One arginine stands out at the site studied here, on an AsnC family transcriptional regulator from Archaea. It projects from a helix of this target into the starting nanobody, where framework phenylalanines lie against it and a glutamate pairs with its charge. The designs and their structures are computed, not measured, and each change in binding reflects a model's assessment of the predicted interface.

Target sequence: MDDIDKKIVFLLIKNARLSLQDIADKIGVSKATVGNRLKNLEKNAIIDYKARVDFNLFSMDDVIVGLDIMPEKYIDAIEKISRLEFVIELYLTSGDHVAIARIISDKNEVQDKIAMIGRIDGVRKIYPAFVQKIVK

Starting nanobody: EVQLQESGGGLVQAGGSLRLSCAASGRISSIYFMGWFRQAPGKEREFVAEISWRTGTTYYADSVKGRFTISRDNAKNTVYLQMNSLKPEDTAVYYCAAFVSNKAYEYYWGQGTQVTVSS

Modelled complex:
């Protein structure tokens, strides 16, 4: 990964709908160079492309949860959590939490969704942070 | 804190019935769900049934749907699990559980009551 690859990635994290030509113009290389670099980046470094959505406009809750999971159950619990459709992001982390998830729910179903995670063997505590507004 | 006390376990013949009870005390205003899990020897603890404290909505594991019924008595802060058409594979320690919101969401657990279903 070099400076050209890094420039492409940082353009795409701001606007993933940029064309190859748009990227080429912004970083000062050929469209062919961008196309070749992007092909390799999508194979090796870019995990996926996702929309960022203001879920308040859809009357939904956007909740970031910290997870406390028993060490001996950790791998199995993470796999089970990852299969829940309403879990749209899941990270294995160090620090105060051993995993962090982002969940999307209709407002009247949030406690049900949190309880579904809590029923997984090994999950001990769930620390929700409700997204009130996306600032950046 | 929430304290949970189970009762009603025992030995029963296959096809029989039992009724489990669980009384909650302490900080009961923080309970969101109450219900039952079970654990058989050598197996992971599994969800059985829960009832929402706010709405009364009930939830069941597929393995017990149509046979088990969860209910609550608001005046006694008690949940009941009516277990009908019992099978040997229902043999387990049954734990009352309360899903509680304090600083975090977590389960509080009872001591467990043994249910044994003989063939």
């Amino acid at each position: 990964m070099d400076d050209i690859d890094k420039k492409i990635v940082f353009l795409l994290i701001k606007n993933a709908r940029l064309s190859l030509q748009d990227i080429a113009d912004k970083i000062g290389v050929s469209k062919a160079t961008v196309g070749n670099r992007l092909k390799n980046l999508e194979k090796n470094a870019i995990i996926d492309y996702k929309a960022r959505v203001d879920f308040n406009l859809f009357s939904m809750d956007d909740v970031i949860v910290g997870l406390d999971i028993m060490p001996e159950k950790y791998i199995d619990a993470i796999e089970k959590i990852s299969r829940l459709e309403f879990v749209i992001e899941l990270y294995l982390t160090s620090g105060d939490h051993v995993a962090i998830a982002r969940i999307i729910s209709d407002k009247n179903e949030v406690q049900d969704k949190i309880a579904m995670i809590g029923r997984i063997d090994g999950v001990r505590k769930i620390y929700p942070a409700f997204v009130q507004k996306i600032v950046k | 804190e929430v304290q949970l006390q189970e009762s009603g376990g025992g030995l029963v013949q296959a096809g029989g019935s039992l009724r489990l009870s669980c009384a909650a005390s302490g900080r009961i205003s923080s309970i969101y769900f109450m219900g039952w899990f079970r654990q058989a020897p050598g197996k992971e603890r599994e969800f059985v049934a829960e009832i929402s404290w706010r709405t009364g909505t009930t939830y069941y594991a597929d393995s017990v749907k149509g046979r088990f019924t969860i209910s609550r008595d608001n005046a006694k802060n008690t949940v009941y699990l009516q277990m009908n058409s019992l099978k040997p594979e229902d043999t387990a320690v049954y734990y009352c559980a309360a899903f509680v919101s304090n600083k975090a969401y977590e389960y509080y657990w009872g001591q467990g009551t043994q249910v044994t279903v003989s063939s």

Numbering is sequential along each chain and follows no antibody scheme. The arginine is Arg119, and its binder partners are Phe37, Phe47 and Glu50. The target's helical surface also presents Glu109, Gln111, Asp112, Ile114, Ala115 and Gly118, beside a strand running from Arg124 to Pro128. The binder's CDR1 and CDR2 loops meet the helical surface, while CDR3 spans helix and strand. Each design is made from, and compared with, the best one so far, called the parent.

For this binder, Phe99Ser is predicted to hinder binding severely. In the parent, this CDR3 phenylalanine covers the target's Ile114 and Ala115. With serine, the model finds no reliable binding pose, probably because a small polar side chain cannot bury that nonpolar patch. The starting design remains the parent.

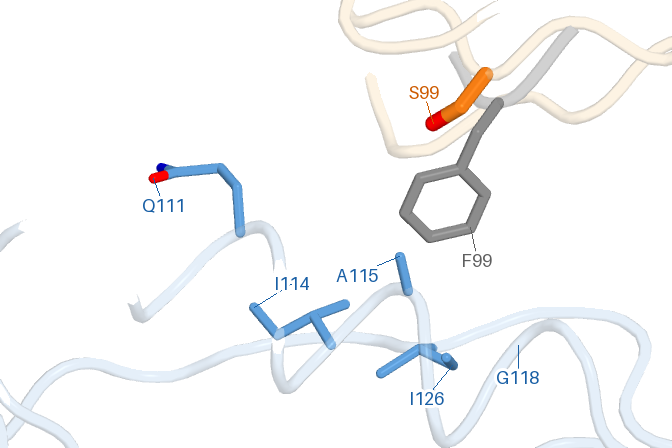
Phe99Ser laid onto the parent's pose near the target's Ile114 and Ala115, with the old side chain in gray, the new one in orange and target residues in blue. In every panel, a dashed line is a polar contact in that particular model; the text counts only contacts that most of the models share.

It would seem from the prediction that Tyr32Arg + Phe33Ile + Ala104Tyr leaves affinity higher. In CDR1, Arg32 keeps the tyrosine's contact with the target's Gln111, while Ile33 only grazes Asp112 and Ala115, where phenylalanine made fuller contact. In CDR3, Tyr104 lies against the target's Lys125 and Tyr127, as alanine did, and adds a hydrogen bond to Lys125. A broad ring suits these long strand side chains, but the gain cannot be assigned to one mutation. All three are carried forward.

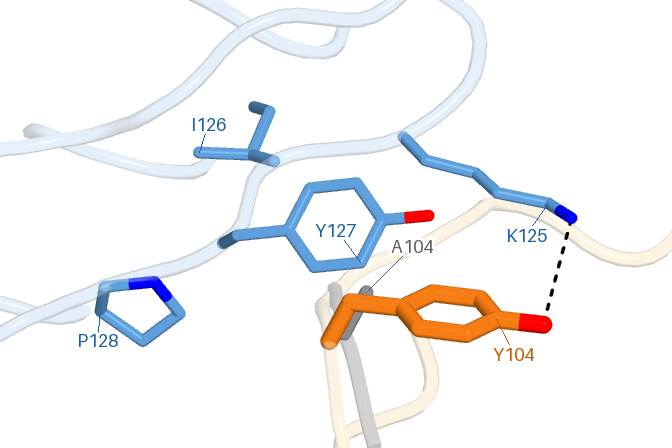
Ala104Tyr beside the target's Lys125, Ile126, Tyr127 and Pro128.

Adding Ser101Tyr to the binder should make modelled binding tighter. The CDR3 serine has no lasting contact with the target, whereas tyrosine reaches Pro128, and the binder's Tyr105 now also touches the target's Gln111. Aromatic rings stack well against proline, which plausibly explains the gain. This design becomes the parent.

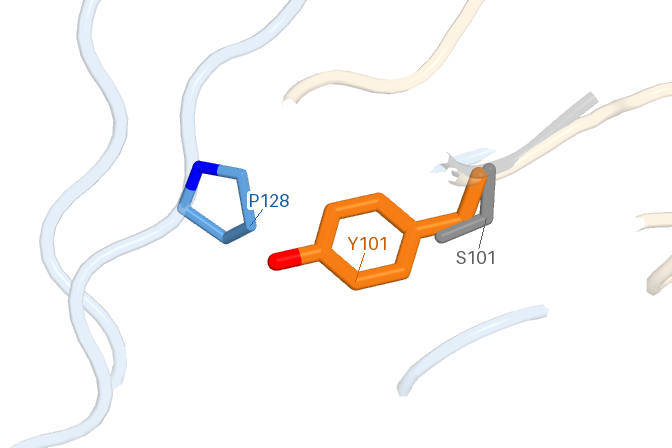
Ser101Tyr with the target's Pro128.

Consider Ile33Phe + Ser52Thr + Tyr59Trp + Tyr105His. Relative to the parent, predicted affinity is greatly lowered, and the model cannot place the binder with confidence. The parent's Tyr59 hydrogen-bonds to the target's Asp112, and its Tyr105 nestles against Gln111, Ile114 and Pro128 while bonding backbone to backbone with Ile126. Tryptophan lacks the hydroxyl, and histidine is a smaller, more polar ring. Either could matter, as could the mutations at 33 and 52, and none is kept.

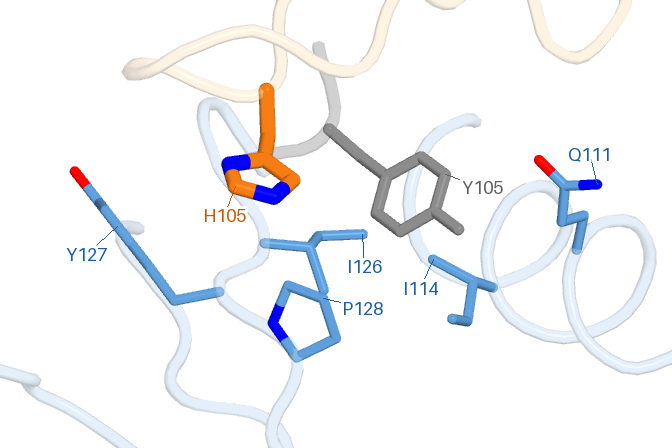
Tyr105His laid onto the parent's pose among the target's Gln111, Ile114, Ile126 and Pro128.

A single mutation is made to the binder: Phe99Val. The predicted outcome is a steep decline, with no dependable pose. Valine is nonpolar, so hydrophobicity alone does not replace the phenylalanine. Its short, branched side chain probably cannot reach across the target's Ile114 and Ala115, and Phe99 stays.

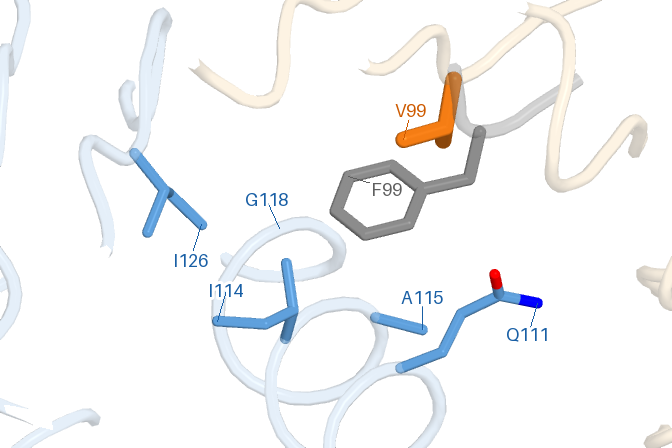
Phe99Val near the target's Ile114, Ala115 and Gly118.

For this binder, Ser52Gly is predicted to be roughly binding-neutral. Neither residue holds a contact with the target from this CDR2 position, so the serine hydroxyl appears dispensable. The parent is unchanged.

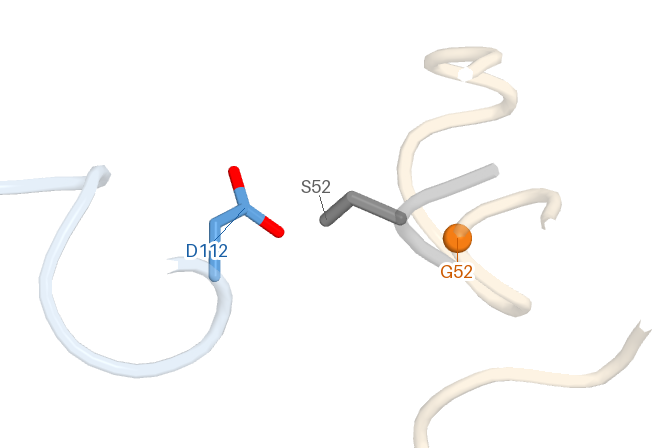
Ser52Gly near the target's Asp112.

In the model, it would seem that Tyr104Leu leaves affinity much lower. The parent's ring rests on the target's Lys125 and Tyr127, and with leucine no convincing complex forms. Lost bulk is an incomplete explanation, because the starting design docks with alanine here. Branched leucine may fit the strand surface poorly, although the contacts do not settle this. Tyr104 is retained.

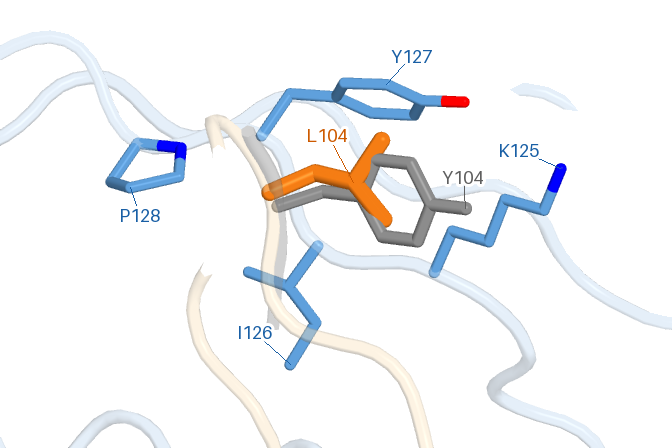
Tyr104Leu beside the target's Lys125 and Tyr127.

Adding Glu50Asp + Tyr105Phe + Tyr107Ser should make predicted binding far weaker. The binder's Glu50 forms a salt bridge with the target's Arg119, and the shorter aspartate may not reach it. Serine removes the ring that Tyr107 lays over Gly118 and Arg119, while phenylalanine removes the Tyr105 hydroxyl. No trustworthy pose remains to distinguish these effects, and the design is dropped.

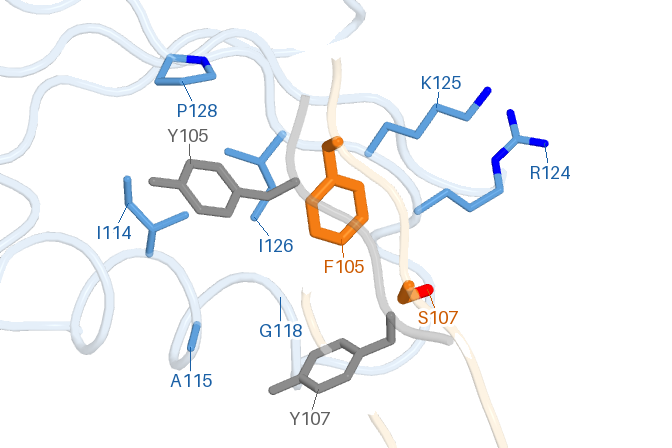
Tyr105Phe + Tyr107Ser laid onto the parent's pose near the target's Ile114, Gly118, Ile126 and Pro128.

Consider Ser52Tyr + Tyr104Val + Tyr105Gln. Predicted affinity falls far below the parent's, and the binder's placement becomes uncertain. CDR3 loses the neighboring rings that contact the target's Lys125, Tyr127, Ile114 and Pro128, which may loosen its hold on the strand. The bulky tyrosine at 52 could also interfere. The parent stands.

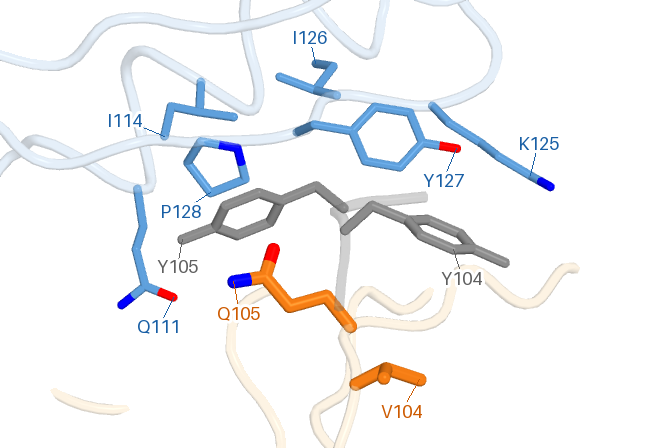
Tyr104Val + Tyr105Gln laid onto the parent's pose along the target's Ile114 and Lys125 to Pro128.

Another set of mutations is made: Arg32Gly + Ser52Thr + Tyr59Asn + Tyr105Ile. The computed outcome is a large decline, without a settled pose. In the parent, Arg32 hydrogen-bonds to the target's Gln111 and Tyr59 to Asp112. Glycine cannot supply the first bond, asparagine may be too short for the second, and isoleucine replaces the flat ring against Ile114 and Pro128. The causes cannot be separated, and the set is discarded.

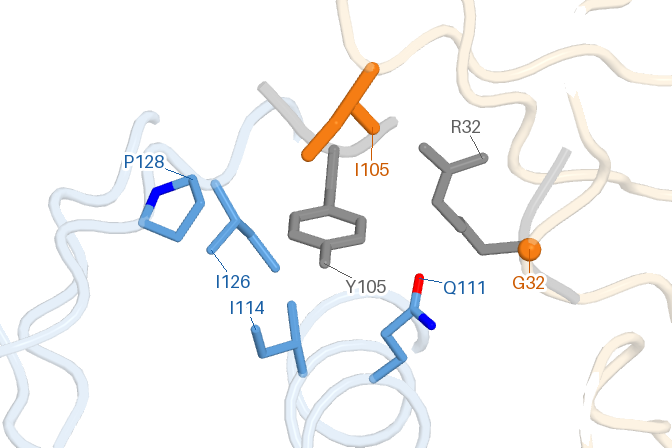
Arg32Gly + Tyr105Ile laid onto the parent's pose near the target's Gln111, Ile114 and Pro128.

For this binder, Ser52Ile + Phe99Met + Tyr107Ala is expected to hinder binding greatly. Flexible methionine replaces the ring on the target's Ile114 and Ala115, and alanine offers little cover for Gly118 and Arg119. Thinner packing along the helix could explain why no credible pose emerges, although methionine is not tested alone and Ile52 may contribute. Nothing is carried forward.

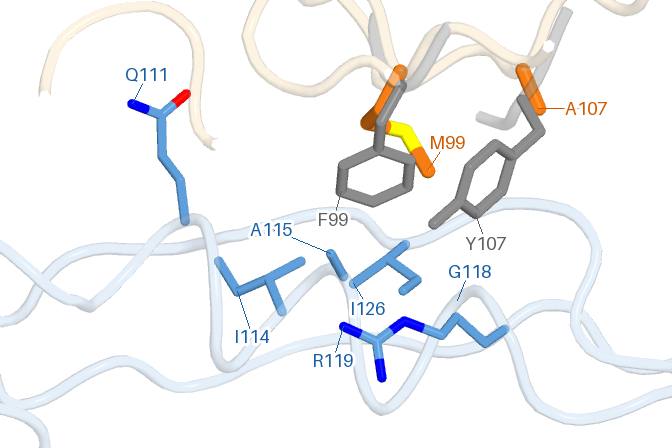
Phe99Met + Tyr107Ala laid onto the parent's pose over the target's Ile114, Ala115, Gly118 and Arg119.

It would seem that Thr57Met + Tyr104Asn + Tyr105Leu + Tyr107Leu leaves predicted affinity far lower. The binder's Thr57 has no regular partner, but the CDR3 tyrosines together cover the target's strand and the adjoining helix. Removing their rings at once is the likelier reason that the model fails to dock this design reliably. The parent is retained.

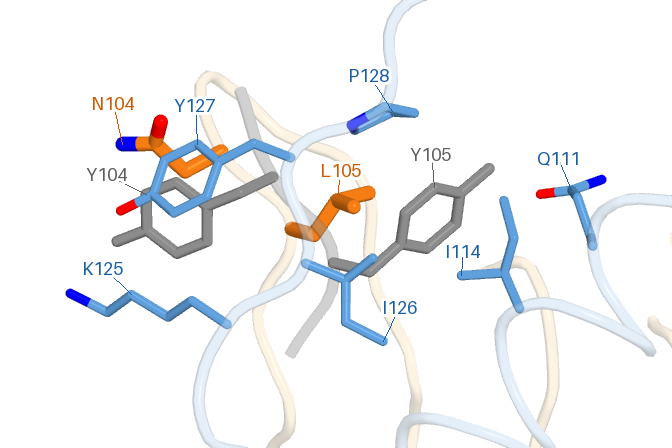
Tyr104Asn + Tyr105Leu laid onto the parent's pose near the target's Ile114, Lys125, Tyr127 and Pro128.

Adding Ser52Asn should make computed binding tighter. Where serine has no stable contact, asparagine hydrogen-bonds to the target's Asp112, which the binder's Tyr59 already engages. The amide apparently has the reach to donate to this carboxylate, which serine and glycine lack. This design becomes the parent.

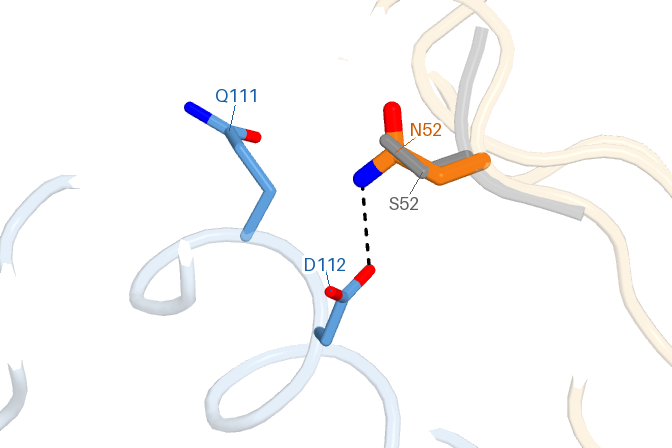
Ser52Asn beside the target's Gln111 and Asp112.

Consider Asn52Lys. Relative to the parent, predicted affinity is lowered. Lysine forms a salt bridge with the target's Asp112, but the binder's Tyr59 loses its hydrogen bond and packing there, and Glu50 now sits near that same negative charge. Gains elsewhere, including a salt bridge from the binder's Glu44 to the target's Lys80, do not compensate. The long side chain seems to disrupt an arrangement that asparagine complements, so Asn52 stays.

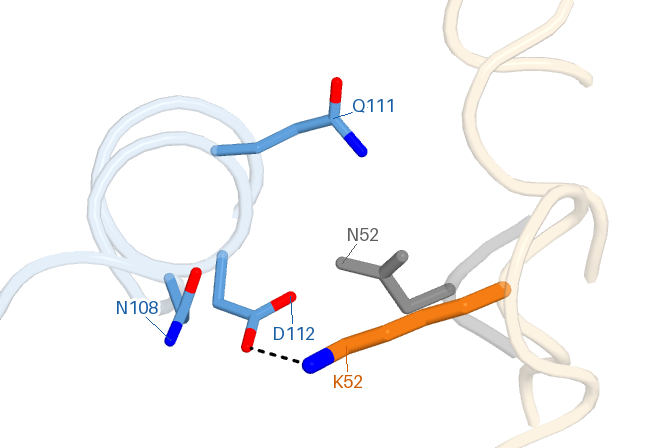
Asn52Lys near the target's Asn108, Gln111 and Asp112.

The binder next receives Ile33Val + Glu50Arg + Arg54Lys + Tyr107Arg. The predicted outcome is a severe decline, with no well-defined pose. Ile33 and Arg54 only brush the target, whereas Glu50 and Tyr107 both engage its Arg119. Arginines at 50 and 107 would remove the salt bridge and crowd positive charges together, a likely but unisolated cause. The design is set aside.

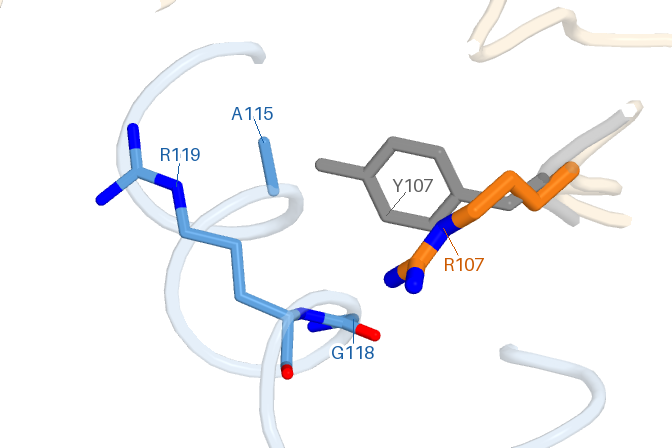
Tyr107Arg laid onto the parent's pose near the target's Ala115, Gly118 and Arg119.

For this binder, Ile33Val + Arg54Ser + Phe99Leu + Tyr104Ala is predicted to hinder binding. The complex still forms, with Leu99 against the target's Gln111, Ile114 and Ala115, and Ala104 against Lys125 and Tyr127. Val33 rests on Gln111, and Ser54 gives up a faint contact with Asn108. Leucine thus appears able to occupy the patch where serine and valine fail. Smaller side chains at 99 and 104 may bury less surface, but neither is isolated here, and the parent is kept.

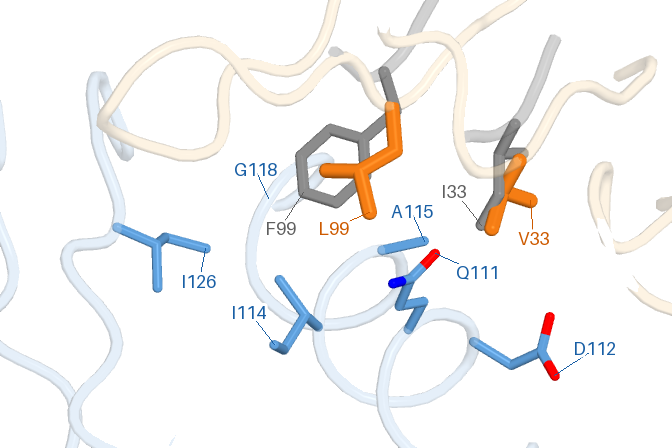
Ile33Val + Phe99Leu near the target's Gln111, Asp112, Ile114 and Ala115.

It would seem that Tyr105Phe leaves predicted affinity about where it was. Phenylalanine loses a hydrogen bond that the parent's tyrosine makes to the target's Gln111, but preserves the packing on Gln111, Ile114 and Pro128 and the backbone bond to Ile126. The ring appears to matter more than its hydroxyl. This also suggests that Glu50Asp, Tyr107Ser or both drove the earlier decline involving Tyr105Phe. The parent keeps Tyr105.

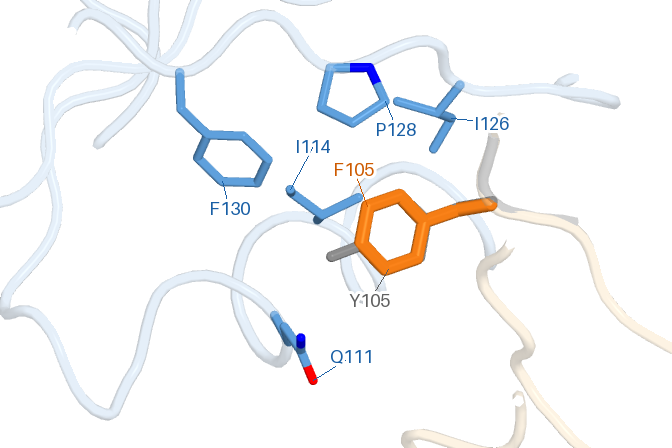
Tyr105Phe among the target's Gln111, Ile114, Ile126 and Pro128.

Adding Trp53Leu + Thr57Arg + Asn102Asp + Lys103Gly should make modelled binding tighter. Unlike threonine, Arg57 reaches the target, lying against Glu109 and forming salt bridges with Glu109 and Asp112, while Asn52 and Tyr59 keep their hydrogen bonds. Positions 53 and 102 stay out of sustained contact, Gly103 only skims the strand, and the binder's Glu106 gains contact with the target's Lys125. The pairing of Arg57 with the acidic patch is the most evident explanation, though it is not tested alone. All four mutations are kept.

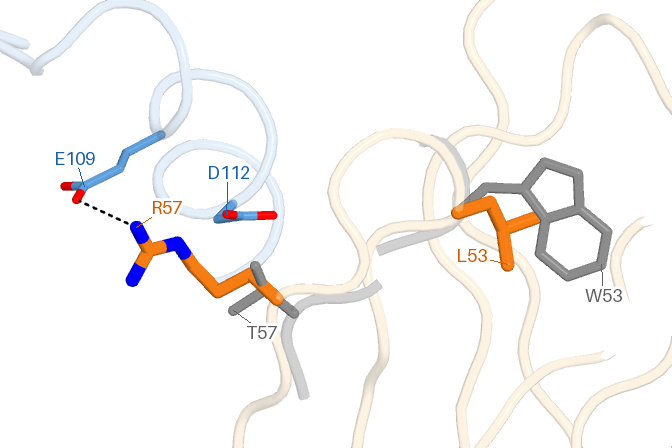
Trp53Leu + Thr57Arg with the target's Glu109 and Asp112.

This last design is the best overall, with a confidently modelled interface and predicted binding far stronger than that of the start. It carries Tyr32Arg + Phe33Ile + Ser52Asn + Trp53Leu + Thr57Arg + Ser101Tyr + Asn102Asp + Lys103Gly + Ala104Tyr.

Final nanobody: EVQLQESGGGLVQAGGSLRLSCAASGRISSIRIMGWFRQAPGKEREFVAEINLRTGRTYYADSVKGRFTISRDNAKNTVYLQMNSLKPEDTAVYYCAAFVYDGYYEYYWGQGTQVTVSS

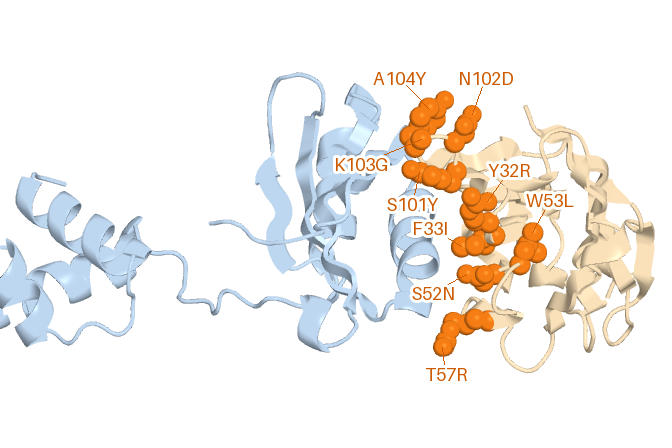
The whole final complex, with the target in pale blue, the binder in pale orange and side chains that differ from the start as orange spheres.

Against this target, the predictions favor an aromatic CDR3 spanning helix and strand. Binder position 99 does best with phenylalanine over the target's Ile114 and Ala115, position 101 with tyrosine on Pro128, and position 104 with tyrosine on Lys125 and Tyr127. Position 105 accepts tyrosine or phenylalanine, with its backbone bonded to Ile126. Around the target's Arg119, every confidently posed design retains Phe37, Phe47, Glu50 and Tyr107, although none of these is mutated alone. At the target's Glu109 and Asp112, the favored arrangement is a neutral amide at 52, the Tyr59 hydroxyl and an arginine at 57.

The predictions disfavor serine or valine at 99, leucine at 104, and lysine in place of Asn52, whose salt bridge comes at the expense of a neighbor's contacts. Less certainly, since the evidence comes from combined mutations, they argue against stripping the rings from 105 and 107 or placing positive charge next to the target's Arg119.